The target was a glyoxalase from Alphaproteobacteria. Its binding site was a largely hydrophobic patch of β-strands bordered by loops.

Target sequence: MFDNIHFQSIGVVDMIRARDFYRDILGFEVERDNPHGEGRWIFMALPGARTLLHFDQQDRLTPQDKPALILATGDVDAACEVLRGRGVEPLNGPSDAPWEPGIRWAMIHDSEGNLILLQTKGGS

Starting design, a helical minibinder of 68 residues: NERLRELKARLKKLEDYMADALEKMEAIRASGKNDDASQRSIRILGMAYRMSKQRANRVRVEIAEEEQ

Folding the sequences together gives this model.
């Protein structure tokens, strides 16, 4: 029936700032970046991933009670050290996830203020 | 029953974490601090609380099934 989530949208205020953050800090690749109608069409993906991340431009973001994006990694602690070296300090952790044994987690903000959950892969 | 004991131990850890998270959120609110760091702490604690609650509810179902 279905074989992939084609893309997920996240809200951004500054399309170029977000593109640069996801490319240079989070290691995404730009899959599409071109004019579309009165705006801009930006799609990004992690290397080897099929699912795209689409930026939905907004005048401002409202605070969210949920992560805008959940990123899986083999080593949350190592990822946090890399991010610190790139100027991104985790908002919390890394620490053990109480909801899933053996899973580490941490939170960051992206360039736009979205909450991003970093989690050990294989978790729920 | 070893599985049942493991499930109950896990539920207790989840419930203890949830209670601690609520206490921390209440302490921030009672402090009167409303700065960005305090608001972020409440949001992060709230997310961890909700994820733990969802897991606890599933564990409770597993316990009920195991006791049948």
């Amino acid at each position: 029936m279905f074989d992939n989530i084609h893309f997920q949208s996240i809200g951004v205020v500054d399309m170029i700032r977000a593109r640069d953050f996801y490319r240079d800090i989070l290691g995404f690749e730009v899959e599409r970046d071109n004019p579309h109608g009165e705006g801009r069409w930006i799609f990004m993906a992690l290397p080897g991933a099929r699912t795209l991340l689409h930026f939905d431009q907004q005048d401002r973001l409202t605070p969210q009670d949920k992560p805008a994006l959940i990123l899986a990694t083999g080593d949350v602690d190592a990822a946090c050290e890399v991010l610190r070296g790139r100027g991104v300090e985790p908002l919390n952790g890394p620490s053990d996830a109480p909801w899933e044994p053996g899973i580490r987690w941490a939170m960051i903000h992206d360039s736009e203020g979205n909450l991003i959950l970093l989690q050990t892969k294989g978790g729920s | 029953n070893e599985r049942l004991r493991e499930l109950k131990a896990r539920l207790k850890k989840l419930e203890d974490y949830m209670a601690d998270a609520l206490e921390k959120m209440e302490a921030i609110r009672a402090s009167g601090k409303n700065d960005d760091a305090s608001q972020r702490s409440i949001r992060i604690l709230g997310m961890a609380y909700r994820m733990s609650k969802q897991r606890a509810n599933r564990v409770r179902v597993e316990i009920a099934e195991e006791e049948q």

The target's strands supplied Trp105, Met107, His109, Leu115 and Leu117, while its loops contributed Pro63 to Pro67, Leu91 and Asn92, and Pro98 to Pro101. The binder's second helix lay across the patch, and its first helix ran beside the target's Pro98 loop.

Every structure and outcome here was predicted by computer, with nothing measured in a laboratory. A script chose the substitutions and applied them to the incumbent, the best design at that point.

## Design 1: R10Y

Binder Arg10, in the first helix, hydrogen-bonded to the backbone of target Trp99 and rested against Pro101. The R10Y variant was predicted to bind more avidly than the starting design and became the incumbent. The tyrosine kept the Pro101 contact and bonded to the backbone of target Pro98 instead. Binder Leu14 also gained contact with target Pro98, and binder Ile44 with target Leu115. Tyrosine probably suited this loop because it offered both a flat ring to lie against proline and a hydroxyl for the backbone.

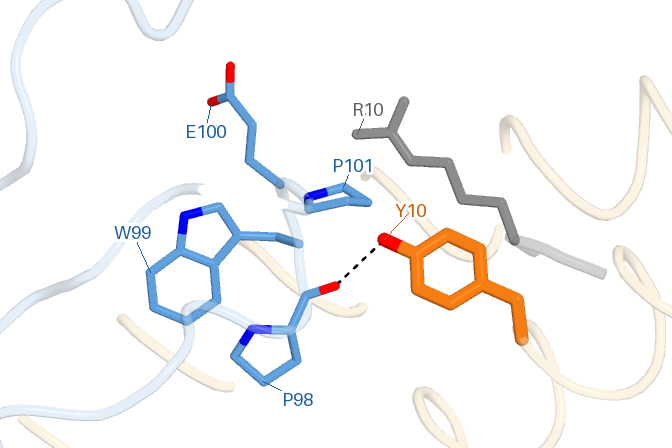
R10Y beside target Pro98 to Pro101, with the old side chain gray, the new one orange and target residues blue. Here and below, any dashes link polar atoms that lie close in one sampled model; some don't hold up in repeat predictions, and the text doesn't count them.

## Design 2: R43H

In the second helix, binder Arg43 formed a hydrogen bond with the backbone of target Gln64. The R43H change was predicted to hurt binding and was dropped. Histidine only grazed target Gln64 and Leu115, and binder Ile44 lost its contact with the latter. Being shorter and mostly uncharged, histidine may have been a poorer partner for a loop carrying the target's acidic Asp65.

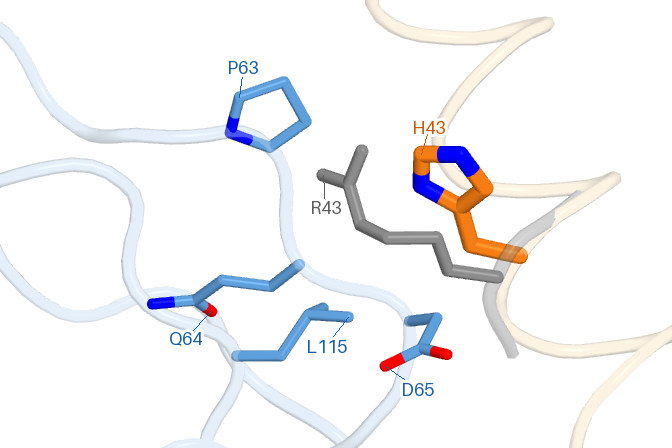
R43H with target Pro63, Gln64, Asp65 and Leu115.

## Design 3: R40K and R55P

Binder Arg40 lay against target His109, while binder Arg55 touched target Trp99 and bonded to its backbone. With R40K and R55P, modelled engagement with the target faded sharply, and the incumbent stayed. The variant could not be placed reliably, so its contacts were unknown. Proline lacks the backbone NH that a helix uses and may have disrupted the second helix, although neither substitution was tested alone.

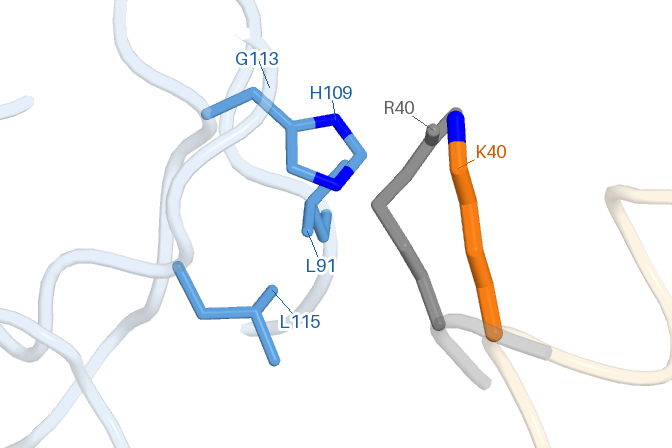
R40K with target Leu91, His109 and Leu115.

## Design 4: S41Q

Binder Ser41, in the second helix, had no consistent contact with the target. S41Q was computed to stabilize the complex and was carried forward. The glutamine formed a hydrogen bond to the backbone of target Leu91, and binder Met47 gained contact with target Met107. The longer polar side chain apparently bridged a gap that serine could not.

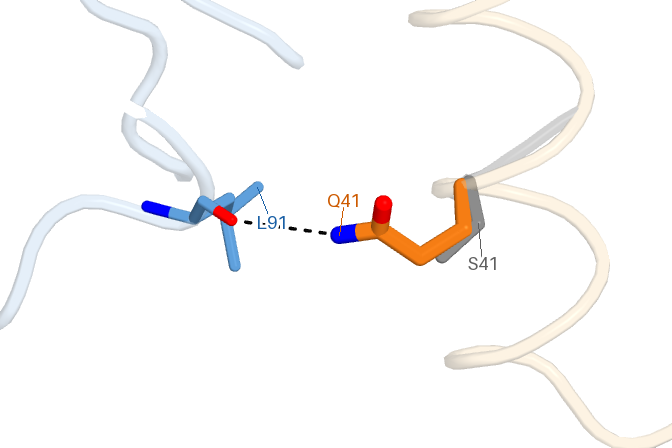
S41Q beside target Leu91.

## Design 5: R43Y and R55T

Binder Arg43 now only brushed target Pro63 to Asp65 and Leu115. Binder Arg55 held target Trp99 through packing and a backbone hydrogen bond, and formed a salt bridge with Glu100. Had R43Y and R55T been adopted, the target would have been held more weakly, by prediction, so both were set aside. The tyrosine leaned on target Asp65, and the threonine preserved the Trp99 interactions. However, the salt bridge disappeared, as did the bond from binder Gln41 to target Leu91. Either loss could have mattered.

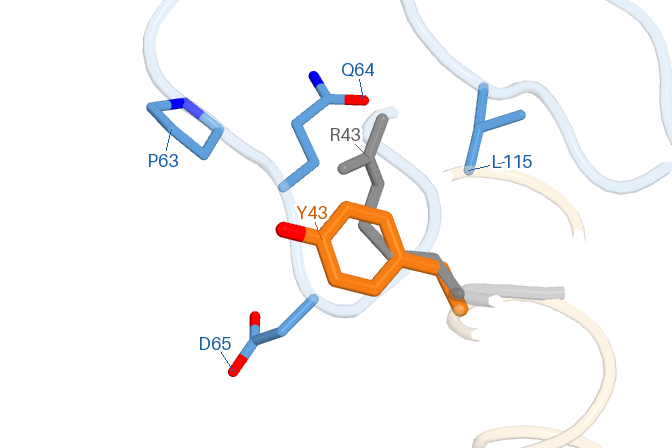
R43Y with target Pro63 to Asp65 and Leu115.

## Design 6: Y10K and R50S

Binder Tyr10 bonded to the backbone of target Pro98 and lay against Pro101, while binder Arg50, in the second helix, bonded to the backbone of target Asp65. The variant with Y10K and R50S was expected to bind far less avidly than the incumbent and was discarded. Neither new residue held a steady contact, and binder Ala48 parted from target Trp99. Loosening two loops at once plausibly explained the large effect, though each substitution's share was unknown.

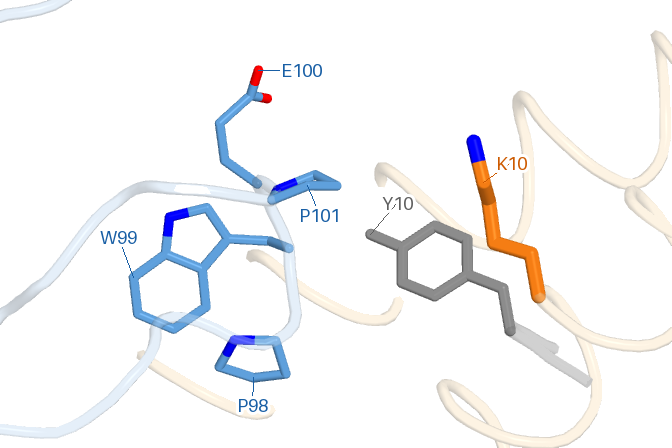
Y10K beside target Pro98 to Pro101.

## Design 7: L14F and Q41M

Binder Leu14, in the first helix, sat against target Pro98, and binder Gln41 bonded to the backbone of target Leu91. Together, L14F and Q41M hurt predicted binding severely and were not kept. No dependable bound arrangement emerged. Phenylalanine might have crowded the loop, and methionine lacked glutamine's hydrogen-bonding amide, but this pairing could not separate those possibilities.

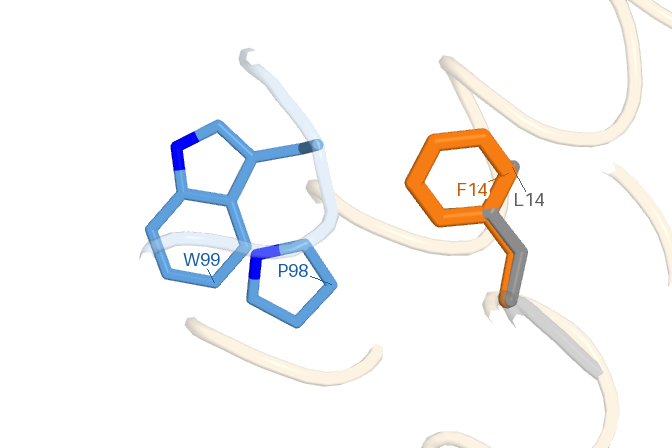
L14F, laid onto the earlier design's pose, with target Pro98 and Trp99.

## Design 8: Y17V

Binder Tyr17, a helical turn beyond Leu14, also rested on target Pro98. The Y17V variant's computed engagement faded greatly, so tyrosine stayed. Valine still touched the proline, but contacts shifted along the second helix. Binder Gln41, Met47 and Ala48 lost their respective interactions with target Leu91, Trp105 and Trp99. Meanwhile, binder Arg40 gained a hydrogen bond to target His109, and binder Arg43 settled against target Leu115. A large ring may have seated the binder in a way that small, β-branched valine could not.

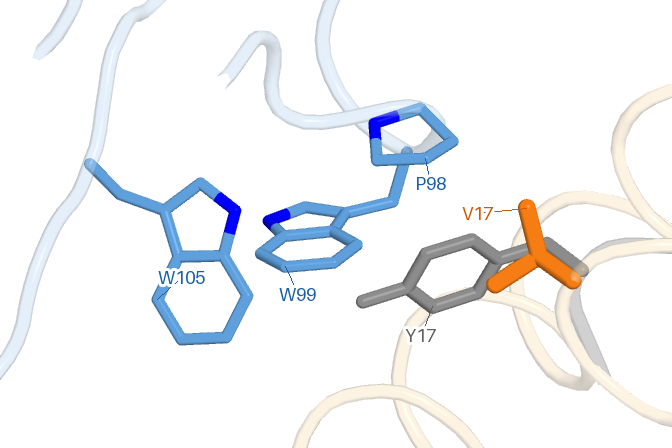
Y17V with target Pro98, Trp99 and Trp105.

## Design 9: Q41V

Binder Gln41 supplied the hydrogen bond to the backbone of target Leu91. Q41V destabilized the modelled complex and was rejected. Valine made no lasting contact with the target, presumably because it had neither the reach nor the polar group needed for that bond.

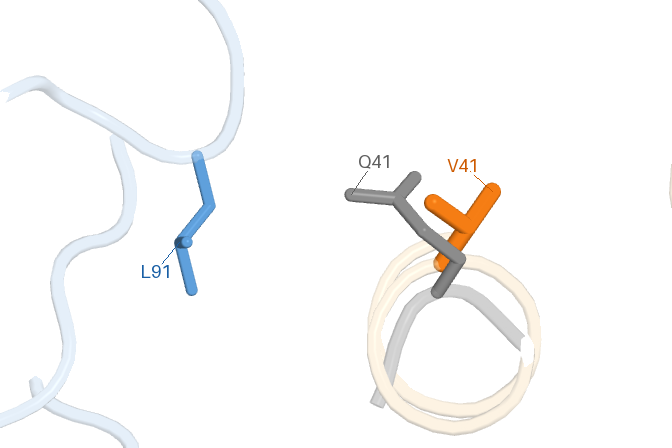
Q41V beside target Leu91.

## Design 10: L14K

Binder Leu14 offered a nonpolar surface to target Pro98. With L14K, the target was predicted to be held far more weakly, and leucine was retained. The binder's position was too uncertain for contacts to be read. One reasonable inference was that a charged amine fitted badly where a hydrophobic side chain had covered the proline.

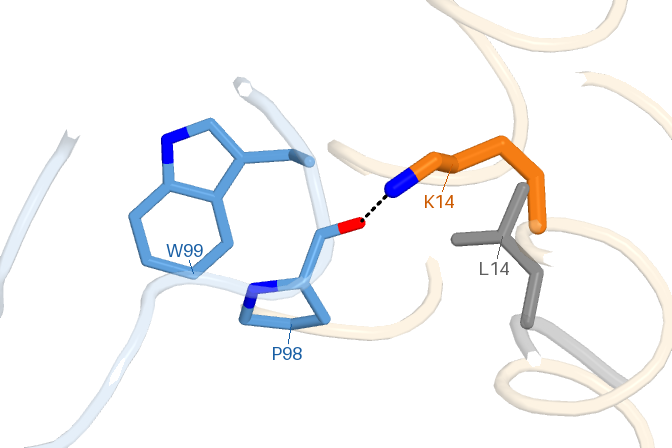
L14K with target Pro98 and Trp99.

## Design 11: R43S and A48I

Binder Arg43 skimmed target Pro63 to Asp65 and Leu115, while binder Ala48, further along the second helix, nestled against target Trp99 and Trp105. The variant with R43S and A48I was predicted to bind less avidly than the incumbent, which remained. Serine bonded to the backbone of target Gln64, while isoleucine kept only the Trp105 contact. Binder Met47 reached target Trp99, but binder Gln41 lost its bond to target Leu91. Extra bulk beside the tryptophans may have shifted the helix, although losing the arginine could also have been responsible.

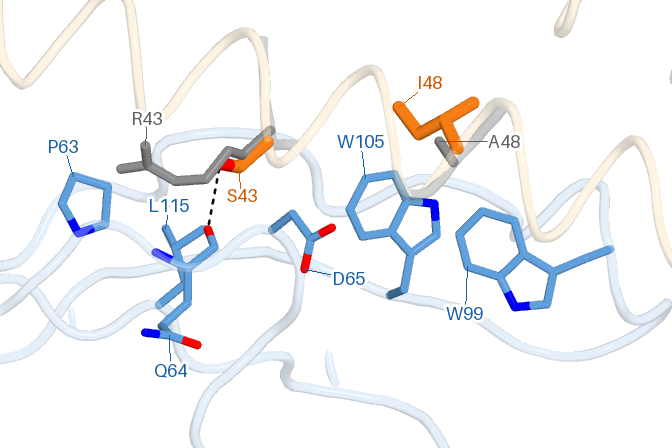
R43S and A48I with target Gln64, Asp65, Trp99 and Trp105.

## Design 12: R40T

In this incumbent, binder Arg40 made only glancing contact with target His109 and Leu115. The R40T change helped predicted binding and was carried forward. Threonine sat against target His109. A compact side chain probably fitted this spot with less loss of freedom than a long, flexible one.

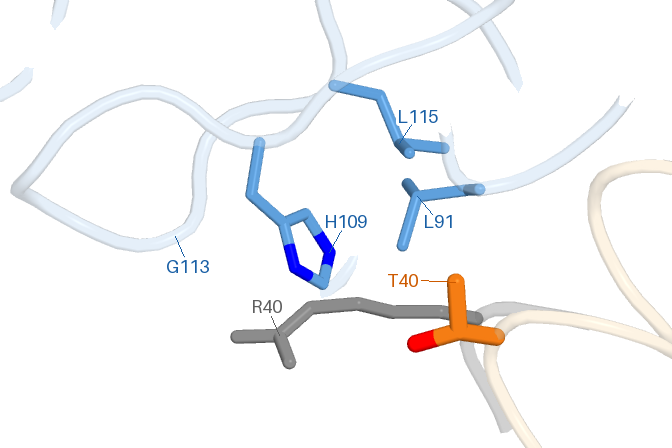
R40T with target Leu91, His109 and Leu115.

## Design 13: Q41M

Binder Gln41 still bonded to the backbone of target Leu91, and Q41M was now tested alone. The variant's modelled engagement faded, so glutamine stayed. Methionine merely brushed target Leu91. Because the two side chains are similar in length, the comparison suggested that reach was insufficient without the amide.

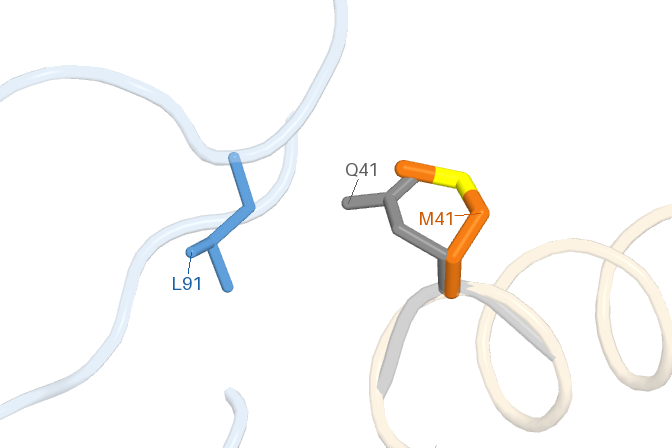
Q41M beside target Leu91.

## Design 14: Y10T

Binder Tyr10 joined a backbone hydrogen bond at target Pro98 with packing at Pro101. Y10T was computed to destabilize the complex and was dropped. Threonine found no stable contact, and binder Arg55 gained contact with target Pro101 while losing its bond to the Trp99 backbone. A hydroxyl on so short a side chain apparently could not stand in for tyrosine.

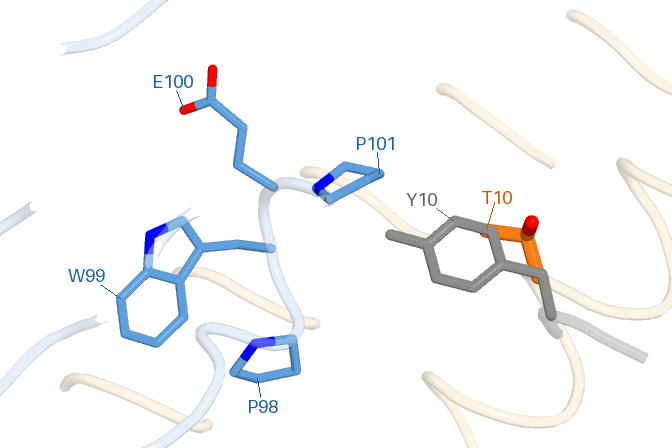
Y10T beside target Pro98 to Pro101.

## Design 15: S52A

Binder Ser52, in the second helix, lightly touched target Pro98 and Trp99. With S52A, the target was expected to be held about equally tightly, and the incumbent was kept. Alanine grazed target Trp99, and binder Tyr17 gained contact with the same residue. The serine hydroxyl seemed to contribute little at this fringe of the interface.

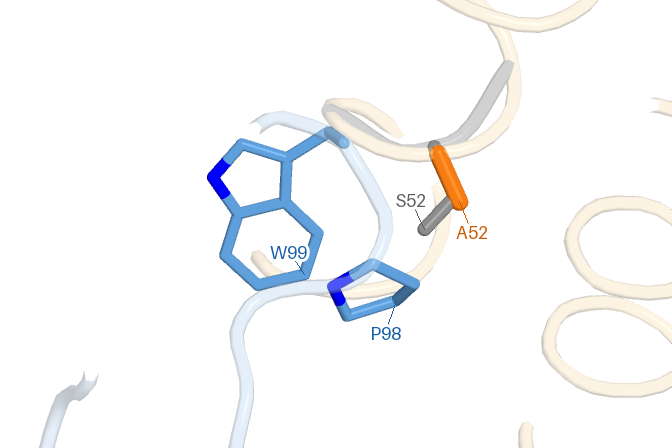
S52A with target Pro98 and Trp99.

## Design 16: Y17F and M47W

Binder Tyr17 rested on target Pro98, while binder Met47, in the second helix, lay along target Asp65, Lys66 and Pro67. The variant with Y17F and M47W was predicted to bind more avidly and became the incumbent. Phenylalanine preserved the Pro98 contact. Tryptophan gave up target Asp65 but kept Lys66 and Pro67 and extended to Trp99, Trp105, Met107 and Leu117. Binder Thr40 also gained contact with target Leu91. The broad indole ring plausibly filled the hydrophobic patch better, but neither substitution was isolated, so the improvement belonged to the pair.

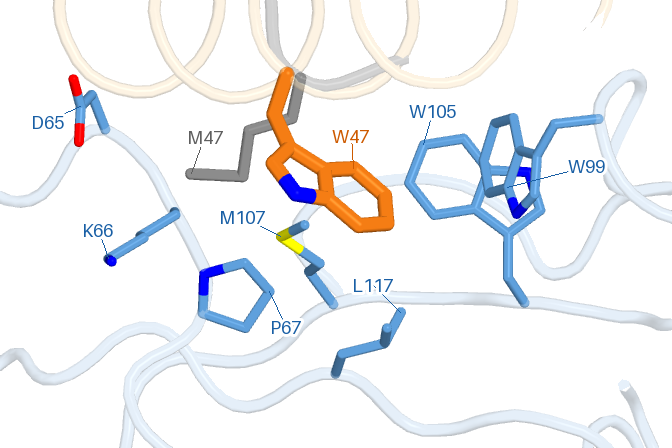
M47W with target Lys66, Pro67, Trp99, Trp105, Met107 and Leu117.

## Design 17: M51Q

Binder Met51, in the second helix, leaned against target Trp99. The M51Q change was roughly neutral for predicted binding and was not adopted. Glutamine maintained the contact, and binder Phe17 also reached that tryptophan. This position seemed to accept a polar side chain of similar length.

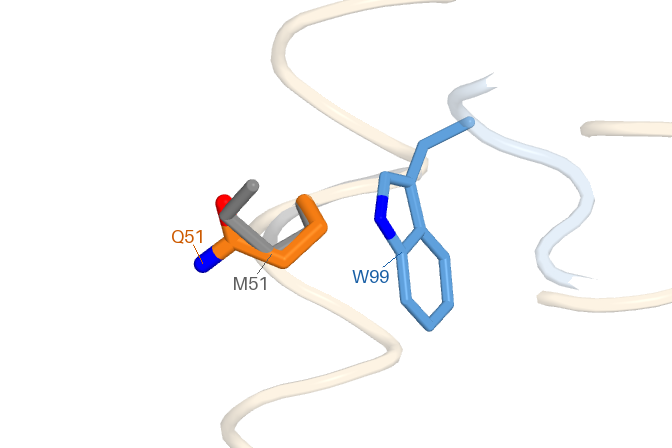
M51Q beside target Trp99.

## The overall best design and the target's preferences

The best design was Design 16, which carried R10Y, Y17F, R40T, S41Q and M47W. It had a confidently modelled interface and was predicted to bind far better than the starting design.

Final sequence: NERLRELKAYLKKLEDFMADALEKMEAIRASGKNDDASQTQIRILGWAYRMSKQRANRVRVEIAEEEQ

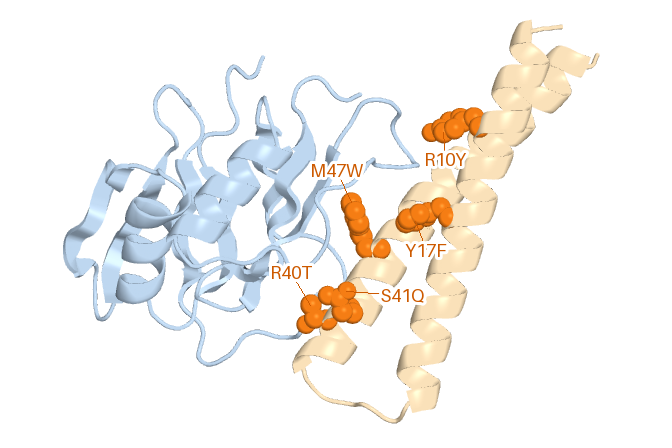
The whole final complex, with the target pale blue, the binder pale orange and side chains that differ from the start as orange spheres.

On the binder's first helix, the predictions favored aromatic and nonpolar side chains against the target's Pro98 loop: tyrosine at position 10, with its backbone hydrogen bond, leucine at 14 and an aromatic ring at 17.

On the second helix, they favored compact threonine at 40, hydrogen-bonding glutamine at 41 and arginine at 43. Binder Ile44, Trp47 and Ala48 covered the hydrophobic patch, while binder Arg50 and Arg55 secured the flanking loops. Position 44 was never varied, and 47, 48, 50 and 55 changed only in pairs, so those preferences were less certain. Positions 51 and 52 tolerated the substitutions tried.

The predictions argued against short side chains at binder positions 10 and 17, lysine at 14, nonpolar residues at 41 and histidine at 43. More tentatively, they disfavored added bulk at 48 and replacing the arginines at 50 and 55, particularly by putting proline into the helix.